# Fitting a minibinder to the endoribonuclease YbeY

Our target was the endoribonuclease YbeY from Pseudomonadota: MNLSVHVDCNNQEAPKPEAFESWVATALSGDHARWRPTEIAEVSIQVVDSEEMTRFNHQYRGKESDTNVLSFPVDADLQKQTGLLGDLIICSDVVQREAQQQSKTPEHHWAHMTIHGTLHLLGYDHIADEDAELMEAIEVARLAQLSIPNPYNQTENLTQ

We started from this 64-residue minibinder: QEVDAEAFLPILKNIDKDDPEEIEIAIKILTAMIIYYKKQGDDEMRREYFEMYREFAYAKFKNR

The two are predicted to dock like this:
Amino acid sequence: MNLSVHVDCNNQEAPKPEAFESWVATALSGDHARWRPTEIAEVSIQVVDSEEMTRFNHQYRGKESDTNVLSFPVDADLQKQTGLLGDLIICSDVVQREAQQQSKTPEHHWAHMTIHGTLHLLGYDHIADEDAELMEAIEVARLAQLSIPNPYNQTENLTQ
Amino acid sequence: QEVDAEAFLPILKNIDKDDPEEIEIAIKILTAMIIYYKKQGDDEMRREYFEMYREFAYAKFKNR
């Protein structure tokens, strides 16, 4: 797999670019409807704080709050022809807060959010129950490759 | 043969970013240019056109 991950981050407490590269590569493992492991892939990640994320979430989703990750997939035809998957915006403050609330290490939660966002770039969603079950099963399998526990083992505030 | 990227810039500059149909036209043009420069191995031009693509693609997500 020929993977390129660009990380734009000013926060020294956030994961290093190599960690994001590993998590994106893990998310891309196996077969997907739009993309396969033997293709070229490129992902851009921007790490922001809560104030910046609140502005992005308002601008792009019309919401007044921050959120953990925003995903901006490119169109399927462009992905297939070029390997440009799209962009993630990840909020460091929300990831840290959710990790604490869920009794996770920050690194495990960063990995989960990055894998989750990357699956969105591939066209997975969790609007319908069947789609949510598929996406979560893939997330669990990818996190297990990293020796990270299943984040869905109990009713969590994420599913509320 | 050589594709002159500057030939498409005036068209893209005149796109109305509040008009979904014109946004889709811009996206189609930019998709073709990105694919072209990727096949030519011109990563500088590919990146420049992808930055423009982001501007139009993100415009599709306005909250109106």
């Amino acid at each position: 797999m020929n993977l390129s991950v660009h990380v734009d981050c000013n926060n020294q407490e956030a994961p290093k670019p190599e960690a994001f590269e590993s998590w994106v590569a893990t998310a891309l493992s196996g077969d997907h409807a739009r993309w396969r492991p033997t293709e070229i892939a490129e992902v851009s990640i921007q790490v922001v704080d809560s104030e910046e994320m609140t502005r992005f979430n308002h601008q792009y989703r019309g919401k007044e709050s921050d959120t953990n990750v925003l995903s901006f997939p490119v169109d399927a035809d462009l992905q297939k022809q070029t390997g440009l998957l799209g962009d993630l915006i990840i909020c460091s403050d929300v990831v840290q807060r959710e990790a604490q609330q869920q009794s996770k290490t920050p690194e495990h939660h960063w990995a989960h959010m990055t894998i989750h966002g990357t699956l969105h770039l591939l066209g997975y969603d969790h609007i319908a129950d069947e789609d949510a079950e598929l996406m979560e099963a893939i997330e669990v399998a990818r996190l297990a490759q990293l020796s990270i526990p299943n984040p869905y083992n109990q009713t969590e505030n994420l599913t509320q | 043969q050589e594709v002159d990227a500057e030939a498409f810039l005036p068209i893209l500059k005149n796109i109305d970013k509040d008009d979904p149909e014109e946004i889709e036209i811009a996206i189609k043009i930019l998709t073709a240019m990105i694919i072209y420069y990727k096949k030519q191995g011109d990563d500088e031009m590919r990146r420049e056109y992808f930055e423009m693509y982001r501007e139009f693609a993100y415009a599709k997500f306005k909250n109106r």

Every structure and every change in binding here was predicted by computer, with nothing measured at the bench.

The starting binder met the site with two helices. Its second helix lay against the target's helical residues Leu78, Gln81 and Thr82. Its third ran across the target's hydrophobic Val74, Leu84 and Phe72 to Tyr60, pairing positive charges with the target's Glu42, Asp75 and Asp87. Each variant was built on the best design so far, the current lead.

## 1. Positions 38 and 50

The first variant changed lysine 38 to phenylalanine and phenylalanine 50 to glutamine, and it was predicted to bind better than the starting design.

On the second helix, Lys38 had rested against the target's Thr82, and the new ring reached the target's Ile40 as well. On the third, Gln50 kept the target's Leu84 but gave up its Val74. Extra hydrophobic contact at 38 may have outweighed the loss at 50, though neither replacement was tested alone. Both went into the current lead.

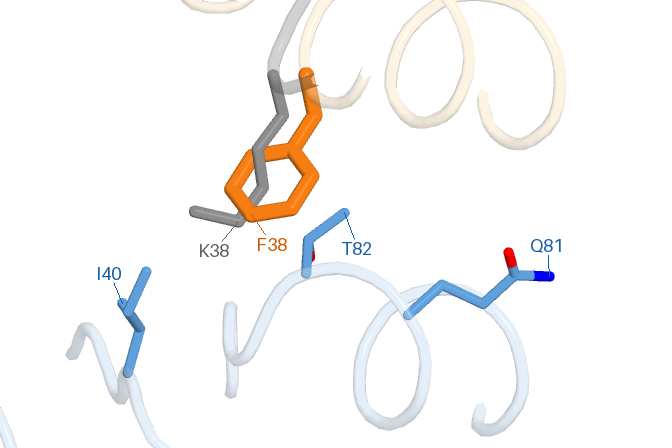
Lysine 38 to phenylalanine, with the old side chain in gray, the new one in orange, and the target's Ile40, Gln81 and Thr82 in blue. Each close-up shows one of several predicted models, with close polar atoms joined by dashes; only those that persist from model to model count as bonds in the text.

## 2. Position 52

Methionine 52 to glutamine, placed in the current lead, left predicted binding about where it was.

Neither side chain at this third-helix position made a lasting contact with the target, so the added polarity presumably had little to act on. Met52 stayed.

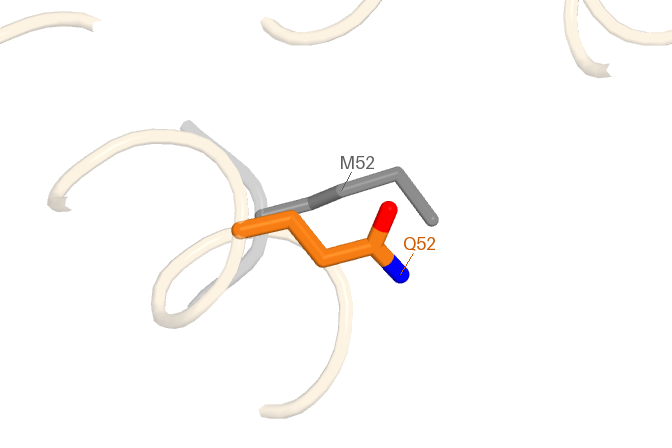
Methionine 52 to glutamine, with no target residue near enough to draw.

## 3. Positions 35 and 54

Next came isoleucine 35 to serine with arginine 54 to aspartate, a pair that badly hurt predicted binding.

Ile35, on the second helix, had nestled against the target's Leu78 and Gln81. Arg54, on the third, had formed a salt bridge with the target's Asp87 and a hydrogen bond to its Ser44. The variant could not be placed reliably, so its contacts were unknown. Serine offers little hydrophobic surface, and aspartate would face a like charge; either could have done the damage. Neither was kept.

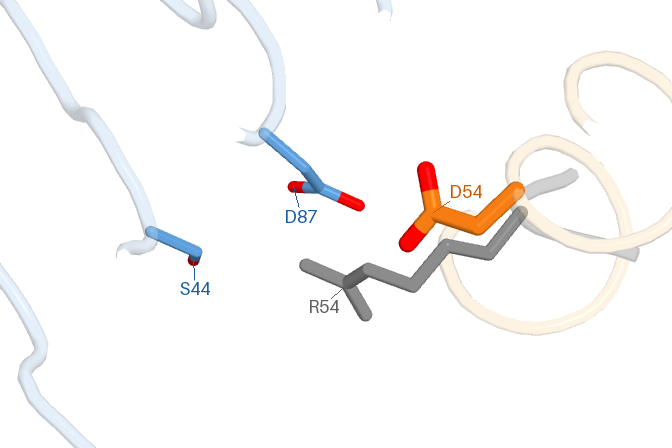
Arginine 54 to aspartate, laid onto the earlier design's pose beside the target's Ser44 and Asp87.

## 4. Positions 35 and 54 again

The variant with isoleucine 35 to leucine and arginine 54 to histidine showed essentially unchanged binding in the prediction.

Leu35 held the target's Leu78 but lost its Gln81. His54 traded the salt bridge for a hydrogen bond to the target's Asp87, let go of its Ser44, and leaned on its Tyr60 and Phe72. The whole binder shifted, bringing its Phe38 against the target's Leu84 and drawing its Tyr53 off the target's Leu78. Gains and losses apparently balanced, and the current lead stood.

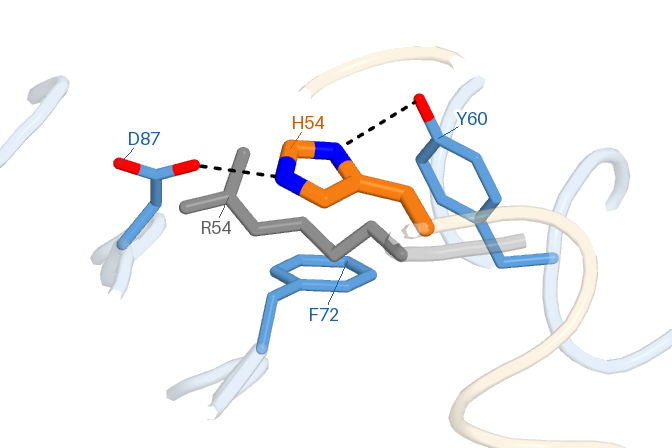
Arginine 54 to histidine near the target's Tyr60, Phe72 and Asp87, with the old binder laid onto the new pose.

## 5. Positions 38 and 58

With phenylalanine 38 to lysine and tyrosine 58 to tryptophan, the modelled interaction lost strength against the current lead.

Lys38 found a salt bridge with the target's Glu42 but lost its Ile40. On the third helix, Trp58 reached the target's Arg61 and bonded to its Tyr60 backbone, abandoning tyrosine's hydrogen bond to the target's Asp87. The pose moved, and the binder's Arg54 slipped from the target's Ser44. The larger ring may have been awkward here, but losing Phe38 could equally have mattered. Both replacements were dropped.

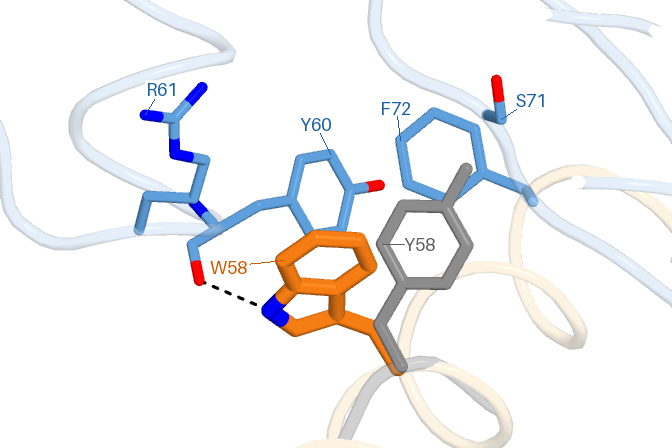
Tyrosine 58 to tryptophan near the target's Tyr60, Arg61 and Phe72, with the old binder laid onto the new pose.

## 6. Positions 54 and 61

This variant carried arginine 54 to lysine and phenylalanine 61 to tyrosine. Of the two designs, the current lead was the better predicted binder.

Lys54 preserved the salt bridge with the target's Asp87 but missed its Ser44. Tyr61, late in the third helix, kept the target's Phe72 and added its Tyr60. Perhaps arginine's broad, flat tip offered something that charge alone did not, although the pairing left that uncertain. The lead was unchanged.

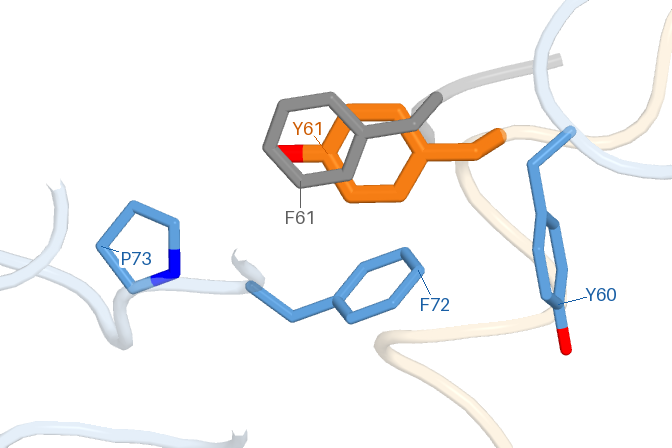
Phenylalanine 61 to tyrosine beside the target's Tyr60, Phe72 and Pro73.

## 7. Position 54

Arginine 54 to histidine, on its own, shifted predicted binding unfavorably.

Histidine, shorter and mostly uncharged, hydrogen-bonded to the target's Asp87 without arginine's salt bridge or Ser44 contact. A new bond from the binder's Gln50 to the target's Glu42 evidently did not compensate. The same histidine had been tolerated in variant 4, suggesting that Leu35 and the shifted pose had offset its cost. Arg54 remained.

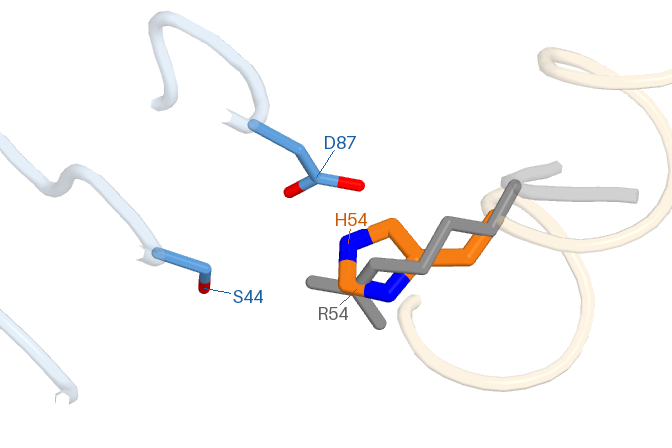
Arginine 54 to histidine beside the target's Ser44 and Asp87.

## 8. Positions 38 and 63

Phenylalanine 38 to leucine was evaluated with asparagine 63 to leucine, and together they hurt predicted binding.

Leu38 still touched the target's Thr82 but fell short of its Ile40. In the binder's terminal loop, Asn63 had only grazed the target's Tyr60, and leucine found no regular partner. That made the missing ring at 38 the likelier cause, and neither replacement went forward.

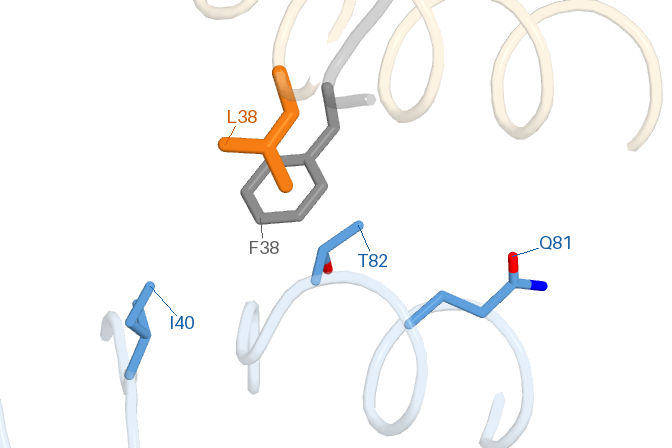
Phenylalanine 38 to leucine beside the target's Ile40, Gln81 and Thr82.

## 9. Positions 35 and 58

The variant with isoleucine 35 to threonine and tyrosine 58 to valine showed reduced binding in the model.

Thr35 left the target's Leu78 and Gln81 for its Thr82. Val58 retained the target's Tyr60 but reached neither its Phe72 nor its Asp87. The binder shifted, and its Phe61 also came off the target's Phe72. Smaller side chains probably filled both places less well, so the current lead was retained.

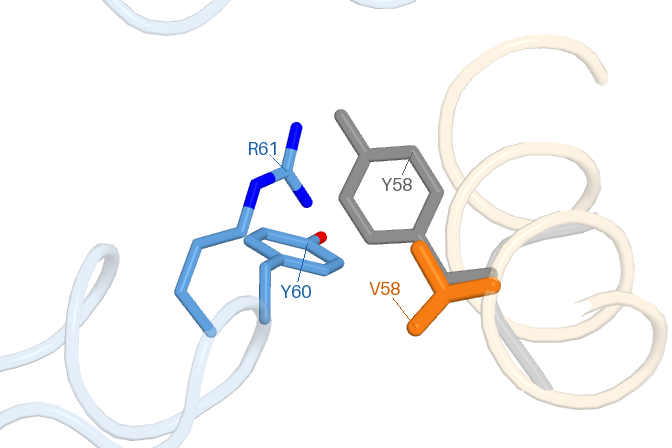
Tyrosine 58 to valine near the target's Tyr60 and Arg61, with the old binder laid onto the new pose.

## 10. Positions 46 and 61

With arginine 46 to methionine and phenylalanine 61 to tyrosine, the predicted interaction gained strength over the current lead.

Met46, on the third helix, gave up a salt bridge with the target's Glu42 and made no persistent contact instead. Tyr61 extended from the target's Phe72 to its Pro73, and aromatic rings often sit well against proline. Yet Tyr61 had also appeared in the weaker variant 6, so the credit belonged to the pair, which entered the lead.

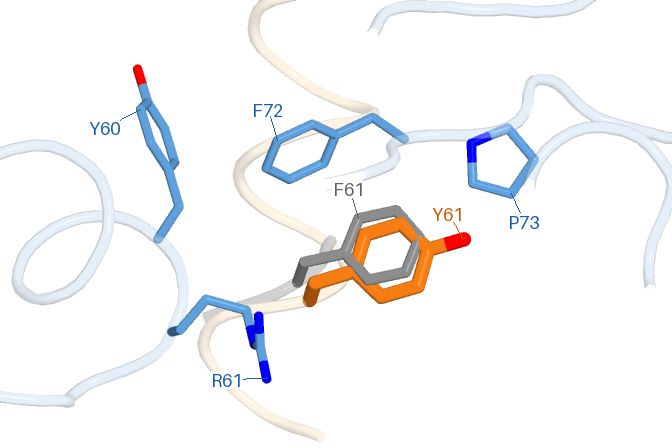
Phenylalanine 61 to tyrosine among the target's Tyr60, Arg61, Phe72 and Pro73.

## 11. Position 57

Then came alanine 57 to asparagine. Between this variant and the current lead, the variant was the better predicted binder.

Alanine, on the third helix, had made no stable contact. Asparagine hydrogen-bonded to the backbone of the target's Pro73, where an available carbonyl would suit an amide donor. As this replacement came alone, the bond was a plausible explanation. Asn57 was carried forward.

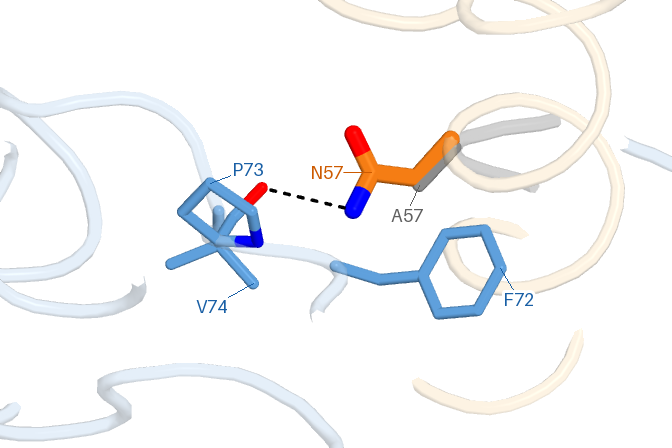
Alanine 57 to asparagine beside the target's Phe72, Pro73 and Val74.

## 12. Position 58

Tyrosine 58 to lysine left computed binding roughly where it was.

Lysine's long chain covered the target's Tyr60 and Phe72 as the ring had, and its charge turned the hydrogen bond with the target's Asp87 into a salt bridge. The binder's Asn57 gained a bond to the target's Phe72 backbone, but the binder lost contacts with the target's Ile40, Ser44 and Pro73. It seemed an even trade, and Tyr58 stayed.

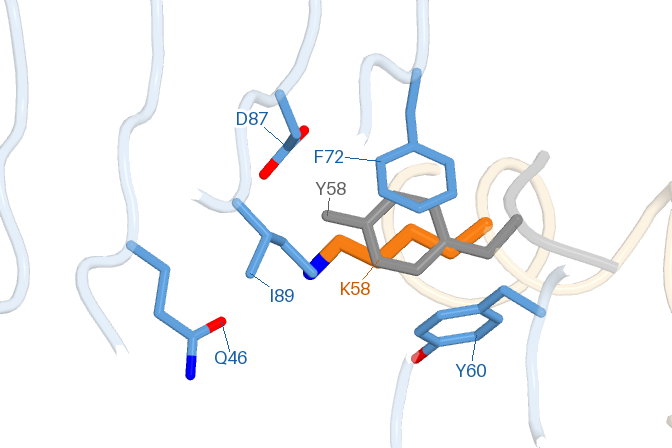
Tyrosine 58 to lysine among the target's Tyr60, Phe72 and Asp87.

## 13. Positions 25 and 58

Isoleucine 25 to leucine, combined with tyrosine 58 to lysine, neither helped nor hurt predicted binding appreciably.

Position 25, on the second helix, stayed clear of the target with either side chain. Lys58 repeated its contacts, and the binder's Glu55 gained a hydrogen bond to the target's Tyr60. The binder's Arg54 again lost the target's Ser44, suggesting that this bond was dispensable. The current lead stood.

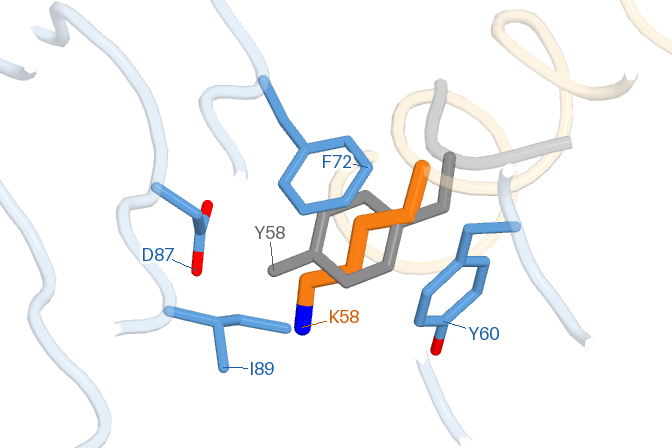
Tyrosine 58 to lysine beside the target's Tyr60, Phe72, Asp87 and Ile89.

## 14. Positions 49 and 61

The variant with tyrosine 49 to phenylalanine and tyrosine 61 to lysine showed sharply reduced binding in the prediction.

Position 49, on the third helix, had no regular target contact before or after. Tyr61 had lain against the target's Arg61, Phe72 and Pro73, and lysine held none of them. The pose shifted, pulling the binder off the target's Gln81 and bringing the binder's Asp43 near the target's like-charged Glu42. Losing the ring at 61 was the likelier trigger, though unproven. Both replacements were discarded.

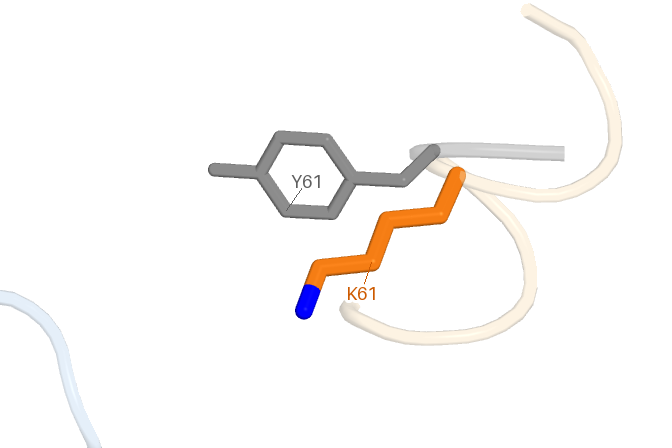
Tyrosine 61 to lysine, with the old binder laid onto the new pose and no target residue near enough to draw.

## 15. Positions 50, 58, 59 and 62

With glutamine 50 to tyrosine, tyrosine 58 to lysine, alanine 59 to leucine and lysine 62 to arginine, the modelled interaction gained strength over the current lead.

Tyr50 kept the target's Leu84 and recovered its Val74, restoring a ring to that hydrophobic patch. Lys58 again paired with the target's Asp87. Leu59, on the third helix, settled against the target's Tyr60, which alanine had only brushed. In the terminal loop, Arg62 kept the backbone hydrogen bond to that tyrosine but lost lysine's packing against it.

Since Lys58 alone had been neutral, the new packing at 50 and 59 was an appealing explanation, though neither was isolated. All four entered the lead.

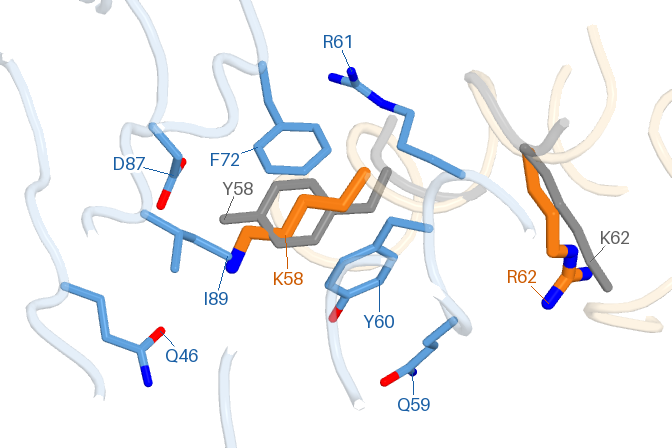
Tyrosine 58 to lysine and lysine 62 to arginine near the target's Tyr60, Arg61, Phe72 and Asp87.

## 16. Position 37

This variant changed tyrosine 37 to methionine, and neither it nor the current lead was the clearly better predicted binder.

Neither side chain at this second-helix position engaged the target. The binder's Thr31 lost touch with the target's Leu78, apparently at little cost. Tyr37 stayed.

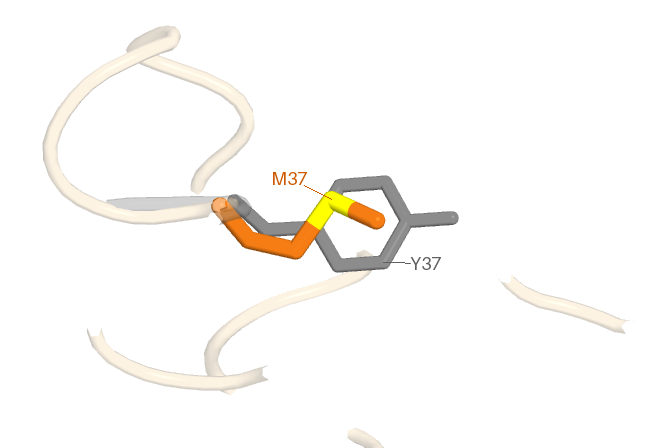
Tyrosine 37 to methionine, with no target residue near enough to draw.

## What this target wants

The best design overall was variant 15, predicted to bind far better than the start, with a confidently modelled interface: QEVDAEAFLPILKNIDKDDPEEIEIAIKILTAMIIYYFKQGDDEMMREYYEMYREFNKLKYRNR

It differed from the start by Phe38, Met46, Tyr50, Asn57, Lys58, Leu59, Tyr61 and Arg62.

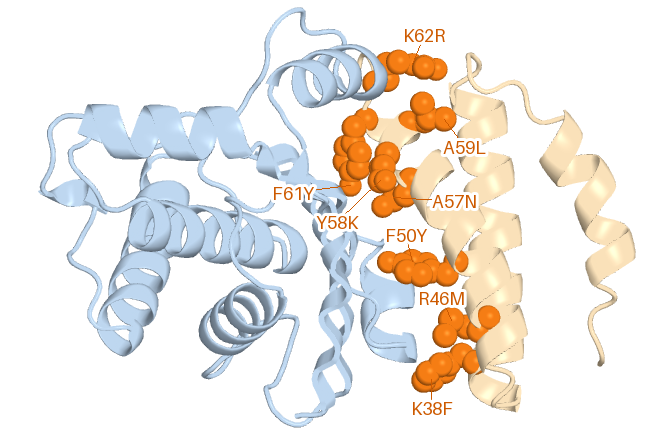
The final complex, with the target in pale blue, the binder in pale orange, and side chains that differ from the start as orange spheres.

On the binder's second helix, the predictions favored hydrophobic side chains at 34 and 35 against the target's Leu78, and a ring at 38 over its Thr82. On the third, the best design laid Tyr50 and Tyr53 across the target's Val74, Leu84 and Leu78, with Glu55 and Leu59 against its Tyr60. A ring at 61 also seemed preferred, although Tyr61 made no steady contact in the final model.

Among polar contacts, the clearest evidence favored asparagine at 57, bonding to the target's Phe72 and Pro73 backbone, and arginine at 54, facing its Asp87. Position 58 accepted tyrosine or lysine, each able to cover the target's Phe72 while bonding to its Asp87. The binder's Arg47 and Lys60 met the target's Glu42 and Asp75, but were never varied.

The predictions argued against small polar residues at 35, an acid at 54, valine or tryptophan at 58, and lysine at 61, though each was seen only alongside another replacement. Overall, they favored well-filled hydrophobic patches, positive charges opposite the target's acids, and a hydrogen-bond donor reaching its backbone.